The binder covered a mostly helical surface of the target, where leucine, isoleucine and phenylalanine side chains lay among scattered charges. The target was a recombinase zinc beta ribbon domain-containing protein from Clostridiales bacterium UBA8960, possibly a single domain of it.

Target sequence: MIWRCQHKYDNGEPCKTPHVTEDQIKAAFVEEMNRVITNKDQVLDDIKILIASLTDTRELEEKEASSGKELEIVSESMRKLLDDYARALIDQGEYDDQYAARLAQSRAIEKRIAVISEQREQCKARKRELDAFYKMLKATGPIVEFDEELWNVAVKSLNVSQEHHMMVCLHF

The binder was a minibinder of 70 residues in three helices.

Starting sequence: QRSEKRSTVLLFFRMLLKLAELAISQGKEEEDIKLLKKKRKKDGDDDDDESFIEPIIKFMKKFFNVEEEQ

This is the structural model for those sequences.
């Protein structure tokens, strides 16, 4: 027997989502945006910290180095395998099977390294884009107060560019 | 003059949105952002220092319901 909750006909437990109107959301956002706008220098400092954190490649560099060491180990194993065969410690069938296995492993590691390298380059490109944005914001002049008209323009601009990606859902 | 200043405000909005989207894609939480700001401050500073960007980033993450990897 499968149990299903029917919210239409079942009011036994209230929804935990806060009751918030669109007007309350707009007012809260306008207030916060104006606080941000009036403190441009401090906001720019926070943004610079966030850019550095969000485009940090240290973990990717560590994974790339670790995979490189793994590849080195496989390469040494292949050299030893050749030496063992040359010393008649293994026959040709053993050599061929083990060499094919190590070659496949080596190629899988190289593929993984290429993926990590691509991810690292994407982080670098993202950082360049965000740094250019930062530079533009830093160079701009005094800021006008954020008002309801700007809210409508900003929200409408966002909805057009993201209409098929997200649903707006607020959890205060 | 009015047009230029309004464009500057929209640039701030777009930048904050891009940062929020990136933070969500990396699984960053409000506490992580706050810790990053504290790491930059010198020791002995008051903990009452208010982050100017953190509340707006949190608001944008929740307001736009940016899709998380399922």
């Amino acid at each position: 027997m499968i149990w299903r909750c029917q919210h239409k006909y079942d009011n036994g437990e209230p929804c935990k989502t806060p009751h918030v109107t669109e007007d309350q959301i707009k007012a809260a956002f306008v207030e916060e945006m104006n606080r941000v706008i009036t403190n441009k220098d401090q906001v720019l400092d926070d943004i610079k910290i966030l850019i550095a954190s969000l485009t940090d490649t240290r973990e990717l560099e560590e994974k790339e180095a670790s995979s490189g060491k793994e590849l080195e180990i496989v390469s040494e194993s292949m050299r030893k395998l050749l030496d063992d065969y040359a010393r008649a410690l293994i026959d040709q069938g053993e050599y061929d099977d083990q060499y094919a296995a190590r070659l496949a492993q080596s190629r899988a590691i190289e593929k993984r390294i290429a993926v990590i390298s691509e991810q690292r380059e994407q982080c670098k490109a993202r950082k360049r884009e965000l740094d250019a944005f930062y530079k533009m914001l830093k160079a701009t002049g005094p800021i006008v107060e954020f008002d309801e008209e700007l809210w409508n323009v900003a929200v409408k601009s966002l909805n057009v560019s993201q209409e098929h990606h997200m649903m707006v859902c607020l959890h205060f | 003059q009015r047009s230029e200043k309004r464009s500057t405000v929209l640039l701030f909005f777009r930048m904050l949105l891009k940062l929020a989207e990136l933070a969500i894609s990396q699984g960053k939480e409000e506490e992580d952002i706050k810790l990053l700001k504290k790491k930059r401050k010198k020791d002995g500073d008051d903990d009452d220092d208010e982050s100017f960007i953190e509340p707006i980033i949190k608001f944008m993450k929740k307001f736009f319901n940016v899709e998380e990897e399922q």

All structures and binding effects described here, however plausible, were computed rather than measured. Each round mutated the reference, the best design so far, and was ranked against it. Mutations were carried forward only when they produced a new reference.

## Round 1: Along helix 1

K5W/T8H/L17V/L22I changed binder residues that had touched, respectively, the target's V144, T140, L158, and L54 with R126. The variant ranked far worse and could not be placed confidently on the target. Bulky rings may have crowded the target loop carrying T140 and V144, but no mutation was isolated.

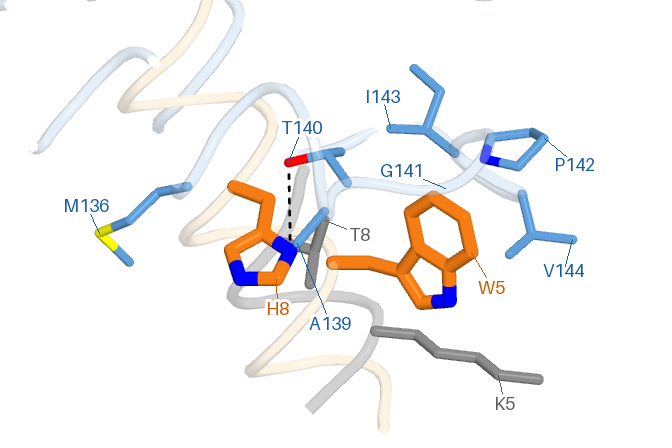
K5W and T8H near target T140 and V144, with old side chains gray, new ones orange and target residues blue. Here and below, any dashes link polar atoms that lie close in one sampled model; the text follows the consensus of the predictions, so the two can differ.

## Round 2: Helices 2 and 3

R40H/I53F/I56G/F59M came next. Binder R40 had touched target I49, and I53 had met target D46, I47 and L50. Binder I56 had covered target F29, E32 and V36, while F59 lay against target I25 and F29.

This combination ranked worse, and its binding mode was uncertain. Glycine, which lacks a side chain and tends to loosen helices, was a plausible cause.

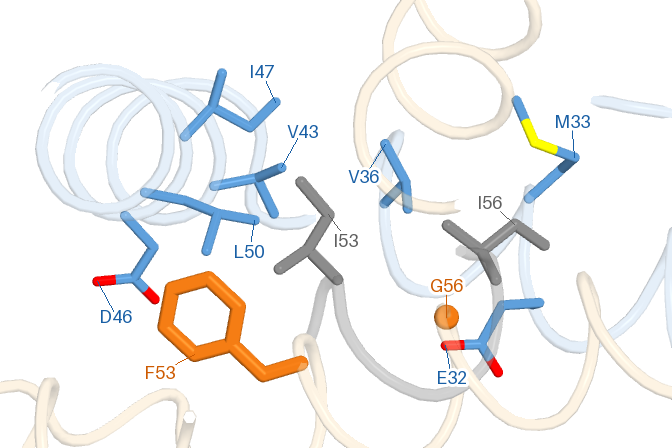
I53F and I56G near target E32, V36, D46 and L50.

## Round 3: Leucines and isoleucines

Before L11I/K28L/I56L/F63I, binder L11, K28 and F63 touched target F133, L54 and I25, respectively, and I56 covered target F29, E32 and V36. The ranking hardly moved. Binder I11 added target M136, L28 kept target L54, L56 kept only target V36, and I63 switched to target F29. Together, these nonpolar replacements appeared tolerated.

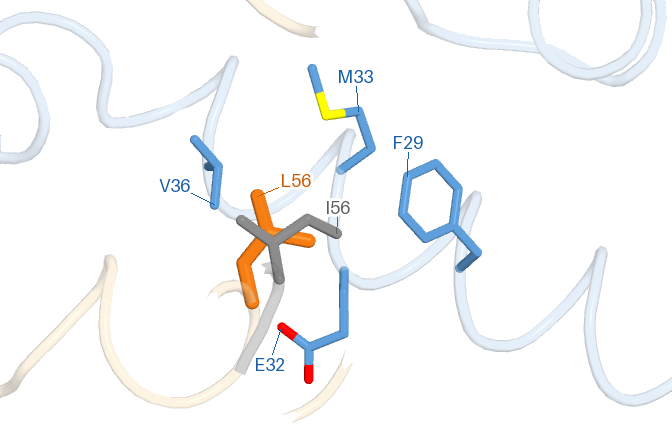
I56L beside target F29, E32, M33 and V36.

## Round 4: Position 32

D32L replaced a helix 2 aspartate that had no consistent contact with the target. It ranked far better and became the reference.

Binder L32 settled against target L50 and L54. The pose shifted, bringing binder F12 onto target V36 and I37, and binder F13 onto target F146, although some other helix 1 contacts disappeared. The likely benefit was exchanging a charge, costly to bury, for an uncharged side chain able to cover the target's leucines.

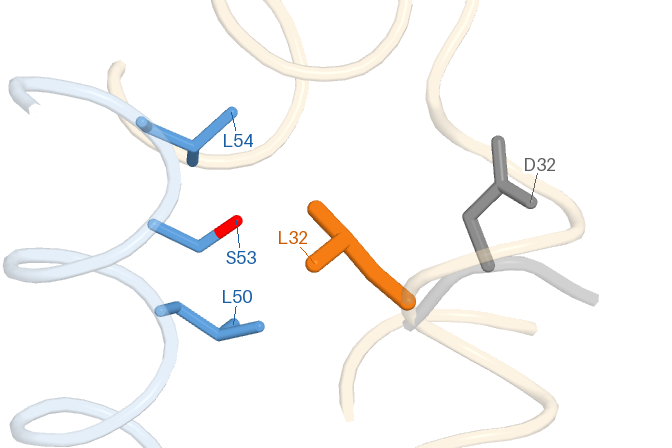
D32L beside target L50, S53 and L54.

## Round 5: Hydroxyls and a lysine

F12Y/L19K/F52Y/V66T added polarity. Binder F12 had nestled among target V36, I37, V43, L137 and I143, and L19 had touched target I47. In helix 3, binder F52 had met target V43, D46, I47 and L50, and V66 had met target F172.

The design ranked far worse, with no dependable pose. Burying polar groups without partners was probably costly, though the individual effects remained unknown.

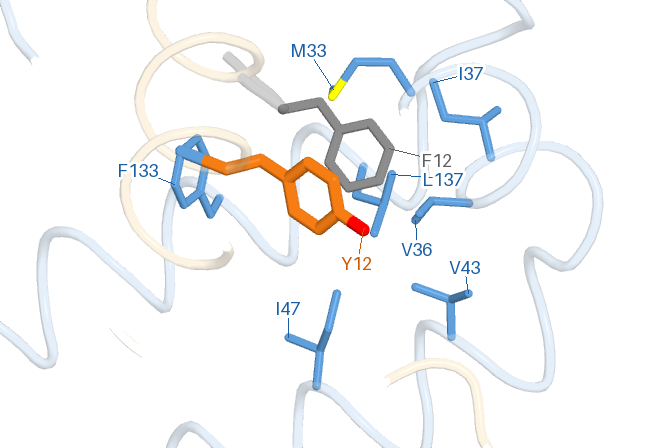
F12Y among target V36, I37, V43 and L137.

## Round 6: Rearranging positive charge

In M15R/L22M/K39Q/R40H, arginine replaced a methionine surrounded by target I47, L130, F133, Y134 and L137. Binder L22 had touched target L54 and R126, while binder K39 and R40 had formed salt bridges with target D46.

The result ranked far worse, and its contacts could not be read reliably. A charge in the methionine's hydrophobic site, or the removal of the salt bridges, could have been responsible.

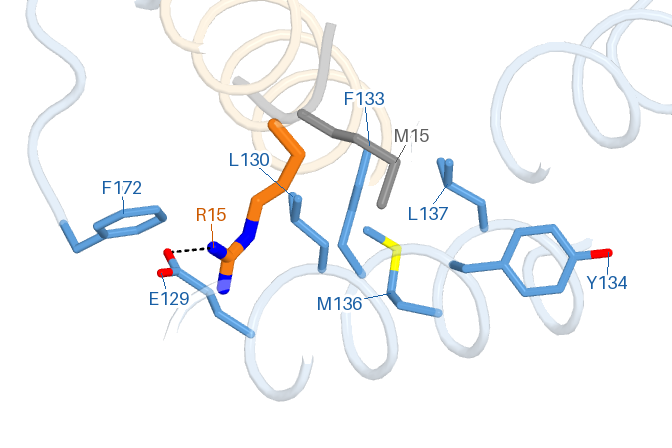
M15R near target L130, F133, Y134 and L137.

## Round 7: Nonpolar size and shape

L11F/L19W/L36I/F59M reshaped all three helices. Binder L11 had contacted target F133, M136 and L137, and L19 had reached target I47. Binder L36 had met target D46 and L50, and F59 target I25 and F29.

It ranked far worse and yielded no trustworthy placement. The larger rings on helix 1 may not have fitted, despite being hydrophobic.

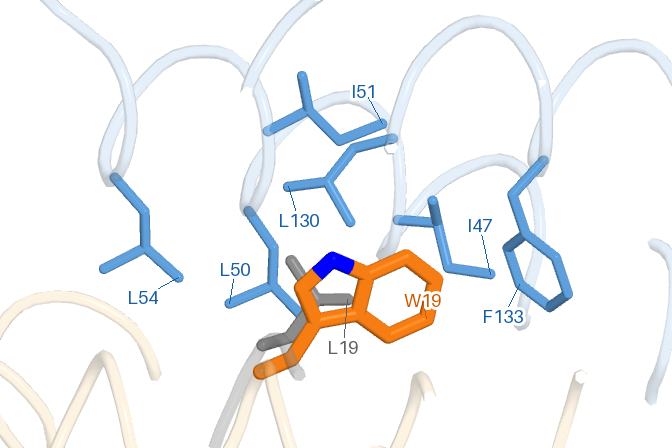
L19W near target I47, L50, L54 and L130.

## Round 8: Positions 13, 15, 35 and 70

F13M/M15S/L35Y/Q70L removed a ring lying among target F29, M33, F146, A154 and L158, and shortened the methionine spanning target I47, L130 and F133. Binder L35 had touched target I49, and Q70 had no regular partner.

The variant ranked about level with the reference. Binder M13 kept most partners, S15 retained only target F133, Y35 stayed on target I49, and L70 remained free. A shifted pose added contacts, including binder F12 with target F133, that perhaps offset the losses.

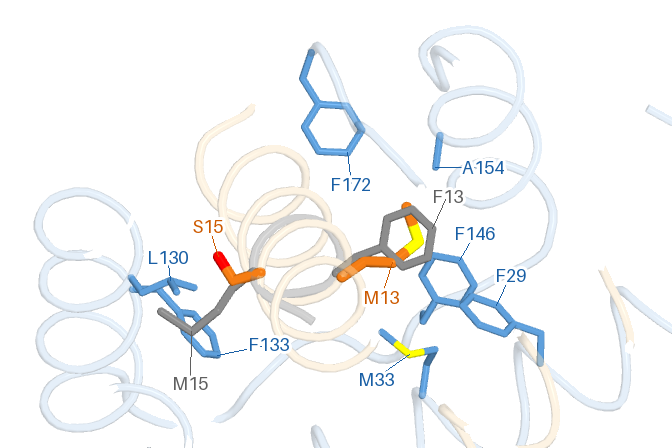
F13M and M15S with target F29, M33, F133 and F146.

## Round 9: Position 26

Q26W replaced a helix 1 glutamine that lay against target L54 and hydrogen-bonded to its backbone. This mutation alone ranked far worse.

Binder W26 touched target C123 instead, and the shifted pose put binder E50 near the like-charged target E32. Tryptophan's bulk, the missing hydrogen bond, or both might have explained the drop.

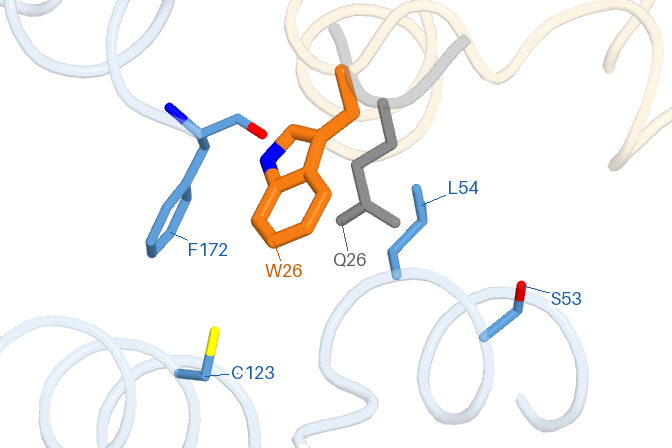
Q26W with target S53, L54 and C123.

## Round 10: Positions 15, 23, 24 and 60

M15Y/A23D/I24L/M60V revisited the methionine beside target I47, L130 and F133. Binder A23 had grazed target L54, while binder I24 and M60 had no lasting target partners. The set ranked far worse, leaving the pose unresolved. A rigid tyrosine may have fitted poorly, or the aspartate may have brought unwelcome charge toward target L54.

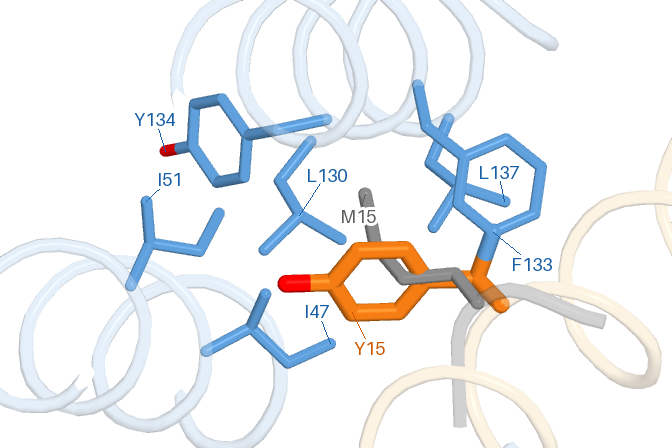
M15Y among target I47, L130, F133 and L137.

## Round 11: Position 35

L35Q put a polar side chain where a helix 2 leucine had rested on target I49. The ranking was essentially unchanged. Glutamine preserved that contact, suggesting a partly exposed position with little need for a strictly hydrophobic residue.

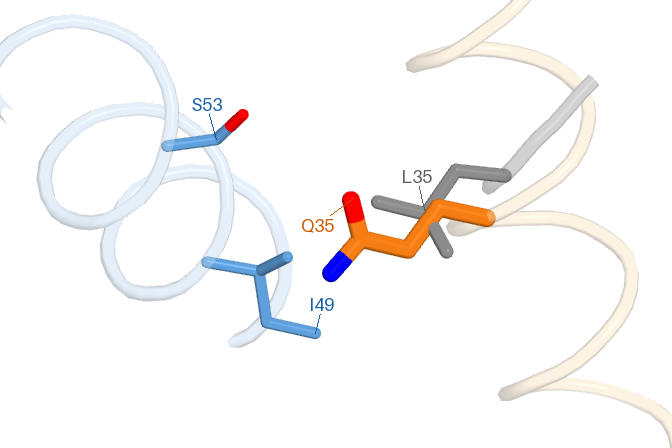
L35Q beside target I49 and S53.

## Round 12: Positions 35, 36, 61 and 64

Before L35A/L36R/K61F/F64Y, binder L35 touched target I49, L36 met target D46 and L50, and F64 met target V168. Binder K61 had no stable contact. The variant ranked far worse.

In a shifted pose, binder R36 formed a salt bridge with target D46 but left L50, and binder K39 lost its own bridge. Binder A35 and F61 had no steady partners, and Y64 only brushed target H165 and C169. Lost nonpolar packing probably outweighed the new charge pair.

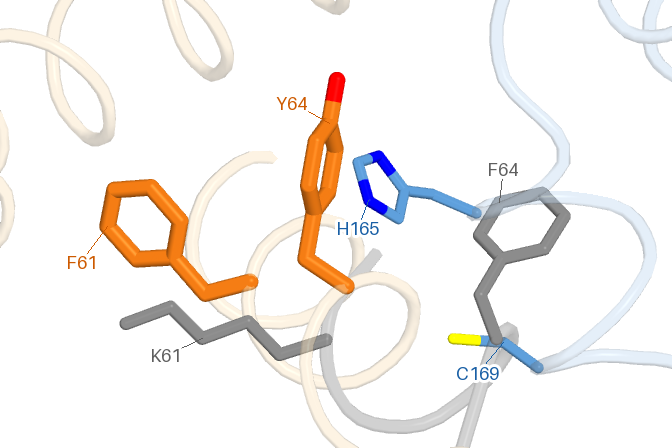
F64Y and K61F with target H165 and C169, the old binder overlaid on the new pose.

## Round 13: Positions 5, 22, 32 and 40

K5E/L22M/L32F/R40E reversed the charges of binder K5, beside target V144, and R40, paired with target D46. Binder L22 had touched target L54 and R126, and L32 target L50 and L54.

The design ranked about the same. The pose moved and both glutamates were disengaged, but binder M22 added target L130 and F32 kept target L50. The salt bridge from position 40 thus seemed dispensable here.

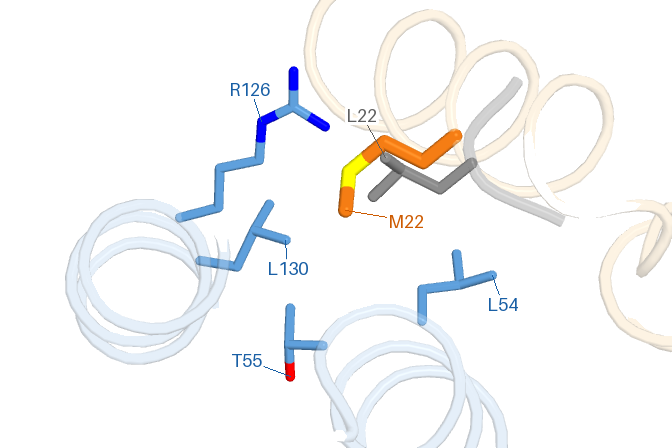
L22M near target L54, R126 and L130.

## Round 14: Exchanging glutamine and leucine

Q26L/L32Q/F63L/N65D removed the glutamine bonded to the backbone of target L54 and the leucine covering target L50 and L54. Binder F63 had touched target I25 and W151, and N65 had skimmed target M1.

It ranked on a par with the reference. Binder Q32 kept the leucine's partners and hydrogen-bonded to target S53. Binder L26 and L63 only grazed target L54 and L158, respectively, and D65 was free. By inference, losing the charge mattered more in round 4 than gaining leucine specifically, and bulk was the likelier problem in round 9.

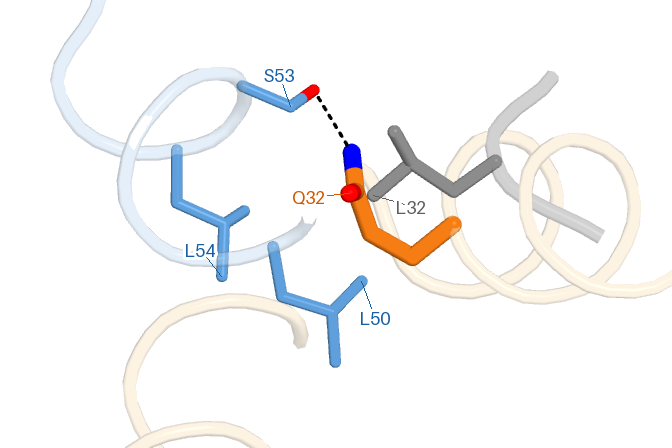
L32Q beside target L50, S53 and L54.

## Round 15: Positions 17, 36, 40 and 53

L17I/L36I/R40H/I53F centered on target D46 and L50. Binder L36 had touched both, R40 had paired with the aspartate, and I53 had met the leucine. Binder L17 had contacted target L158. The combination ranked better and became the reference.

Binder I36 and F53 kept their predecessors' partners, H40 lay against target D46 with a hydrogen bond, and I17 lightly touched target F29 and L158. Binder L19 gained target L50 and L130. A closer fit around target L50 was a possible reason, though no single mutation could be credited.

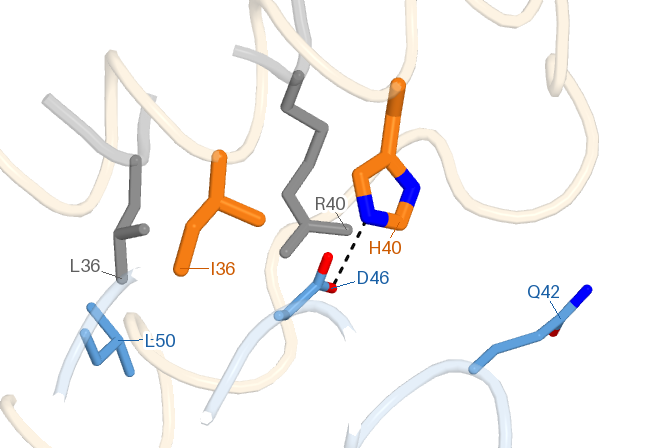
L36I and R40H near target Q42, D46 and L50.

## Round 16: Position 59

F59M replaced a helix 3 ring resting against target I25, F29 and W151. The ranking stayed much the same, so phenylalanine was retained. Binder M59 touched target A28, F29 and E32, apparently an adequate substitute. Together with round 15, this pointed toward I56G in round 2 and L11F or L19W in round 7, although the backgrounds differed.

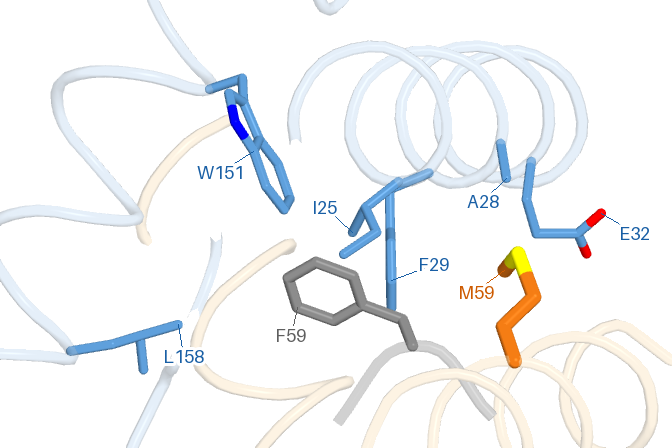
F59M among target I25, A28, F29, E32 and W151.

## The design and its target

The best design came from round 15, carried L17I/D32L/L36I/R40H/I53F, and ranked far better than the start. Its interface was predicted with moderate confidence.

Final sequence: QRSEKRSTVLLFFRMLIKLAELAISQGKEEELIKLIKKKHKKDGDDDDDESFFEPIIKFMKKFFNVEEEQ

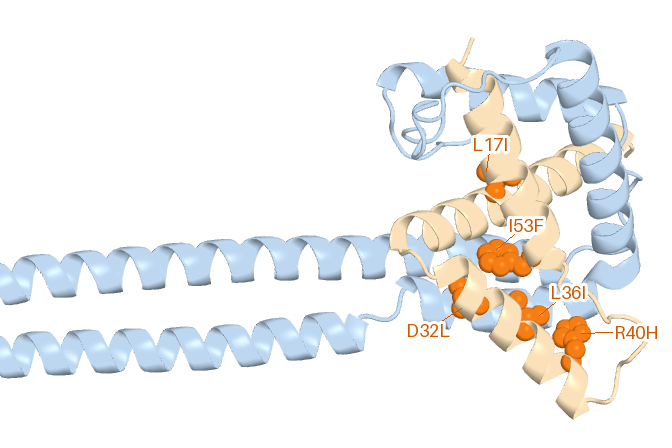
The final complex, with the target pale blue, the binder pale orange and side chains that differ from the start as orange spheres.

The predictions favored a broad nonpolar interface. On binder helix 1, F12 covered target V36, I37 and V43, F13 met target F29 and M33, and M15 and L19 spanned target I47 and L130. On helix 3, binder F52 and F53 lay against target L50, and either phenylalanine or methionine served at position 59.

The clearest preference was for an uncharged residue at binder position 32 that could reach target L50. Leucine gave the gain, while phenylalanine and glutamine were tolerated in combinations. Nearby, the favored arrangement had an aliphatic residue at binder position 36 and polar partners for target D46, supplied by binder K39 and H40. Position 35 was permissive.

The predictions disfavored aspartate at binder position 32 and tryptophan at 26. Less certainly, because the mutations came in groups, they argued against charges or large rings at 15 and 19, tyrosine at 12 and 52, arginine at 36, and glycine at 56.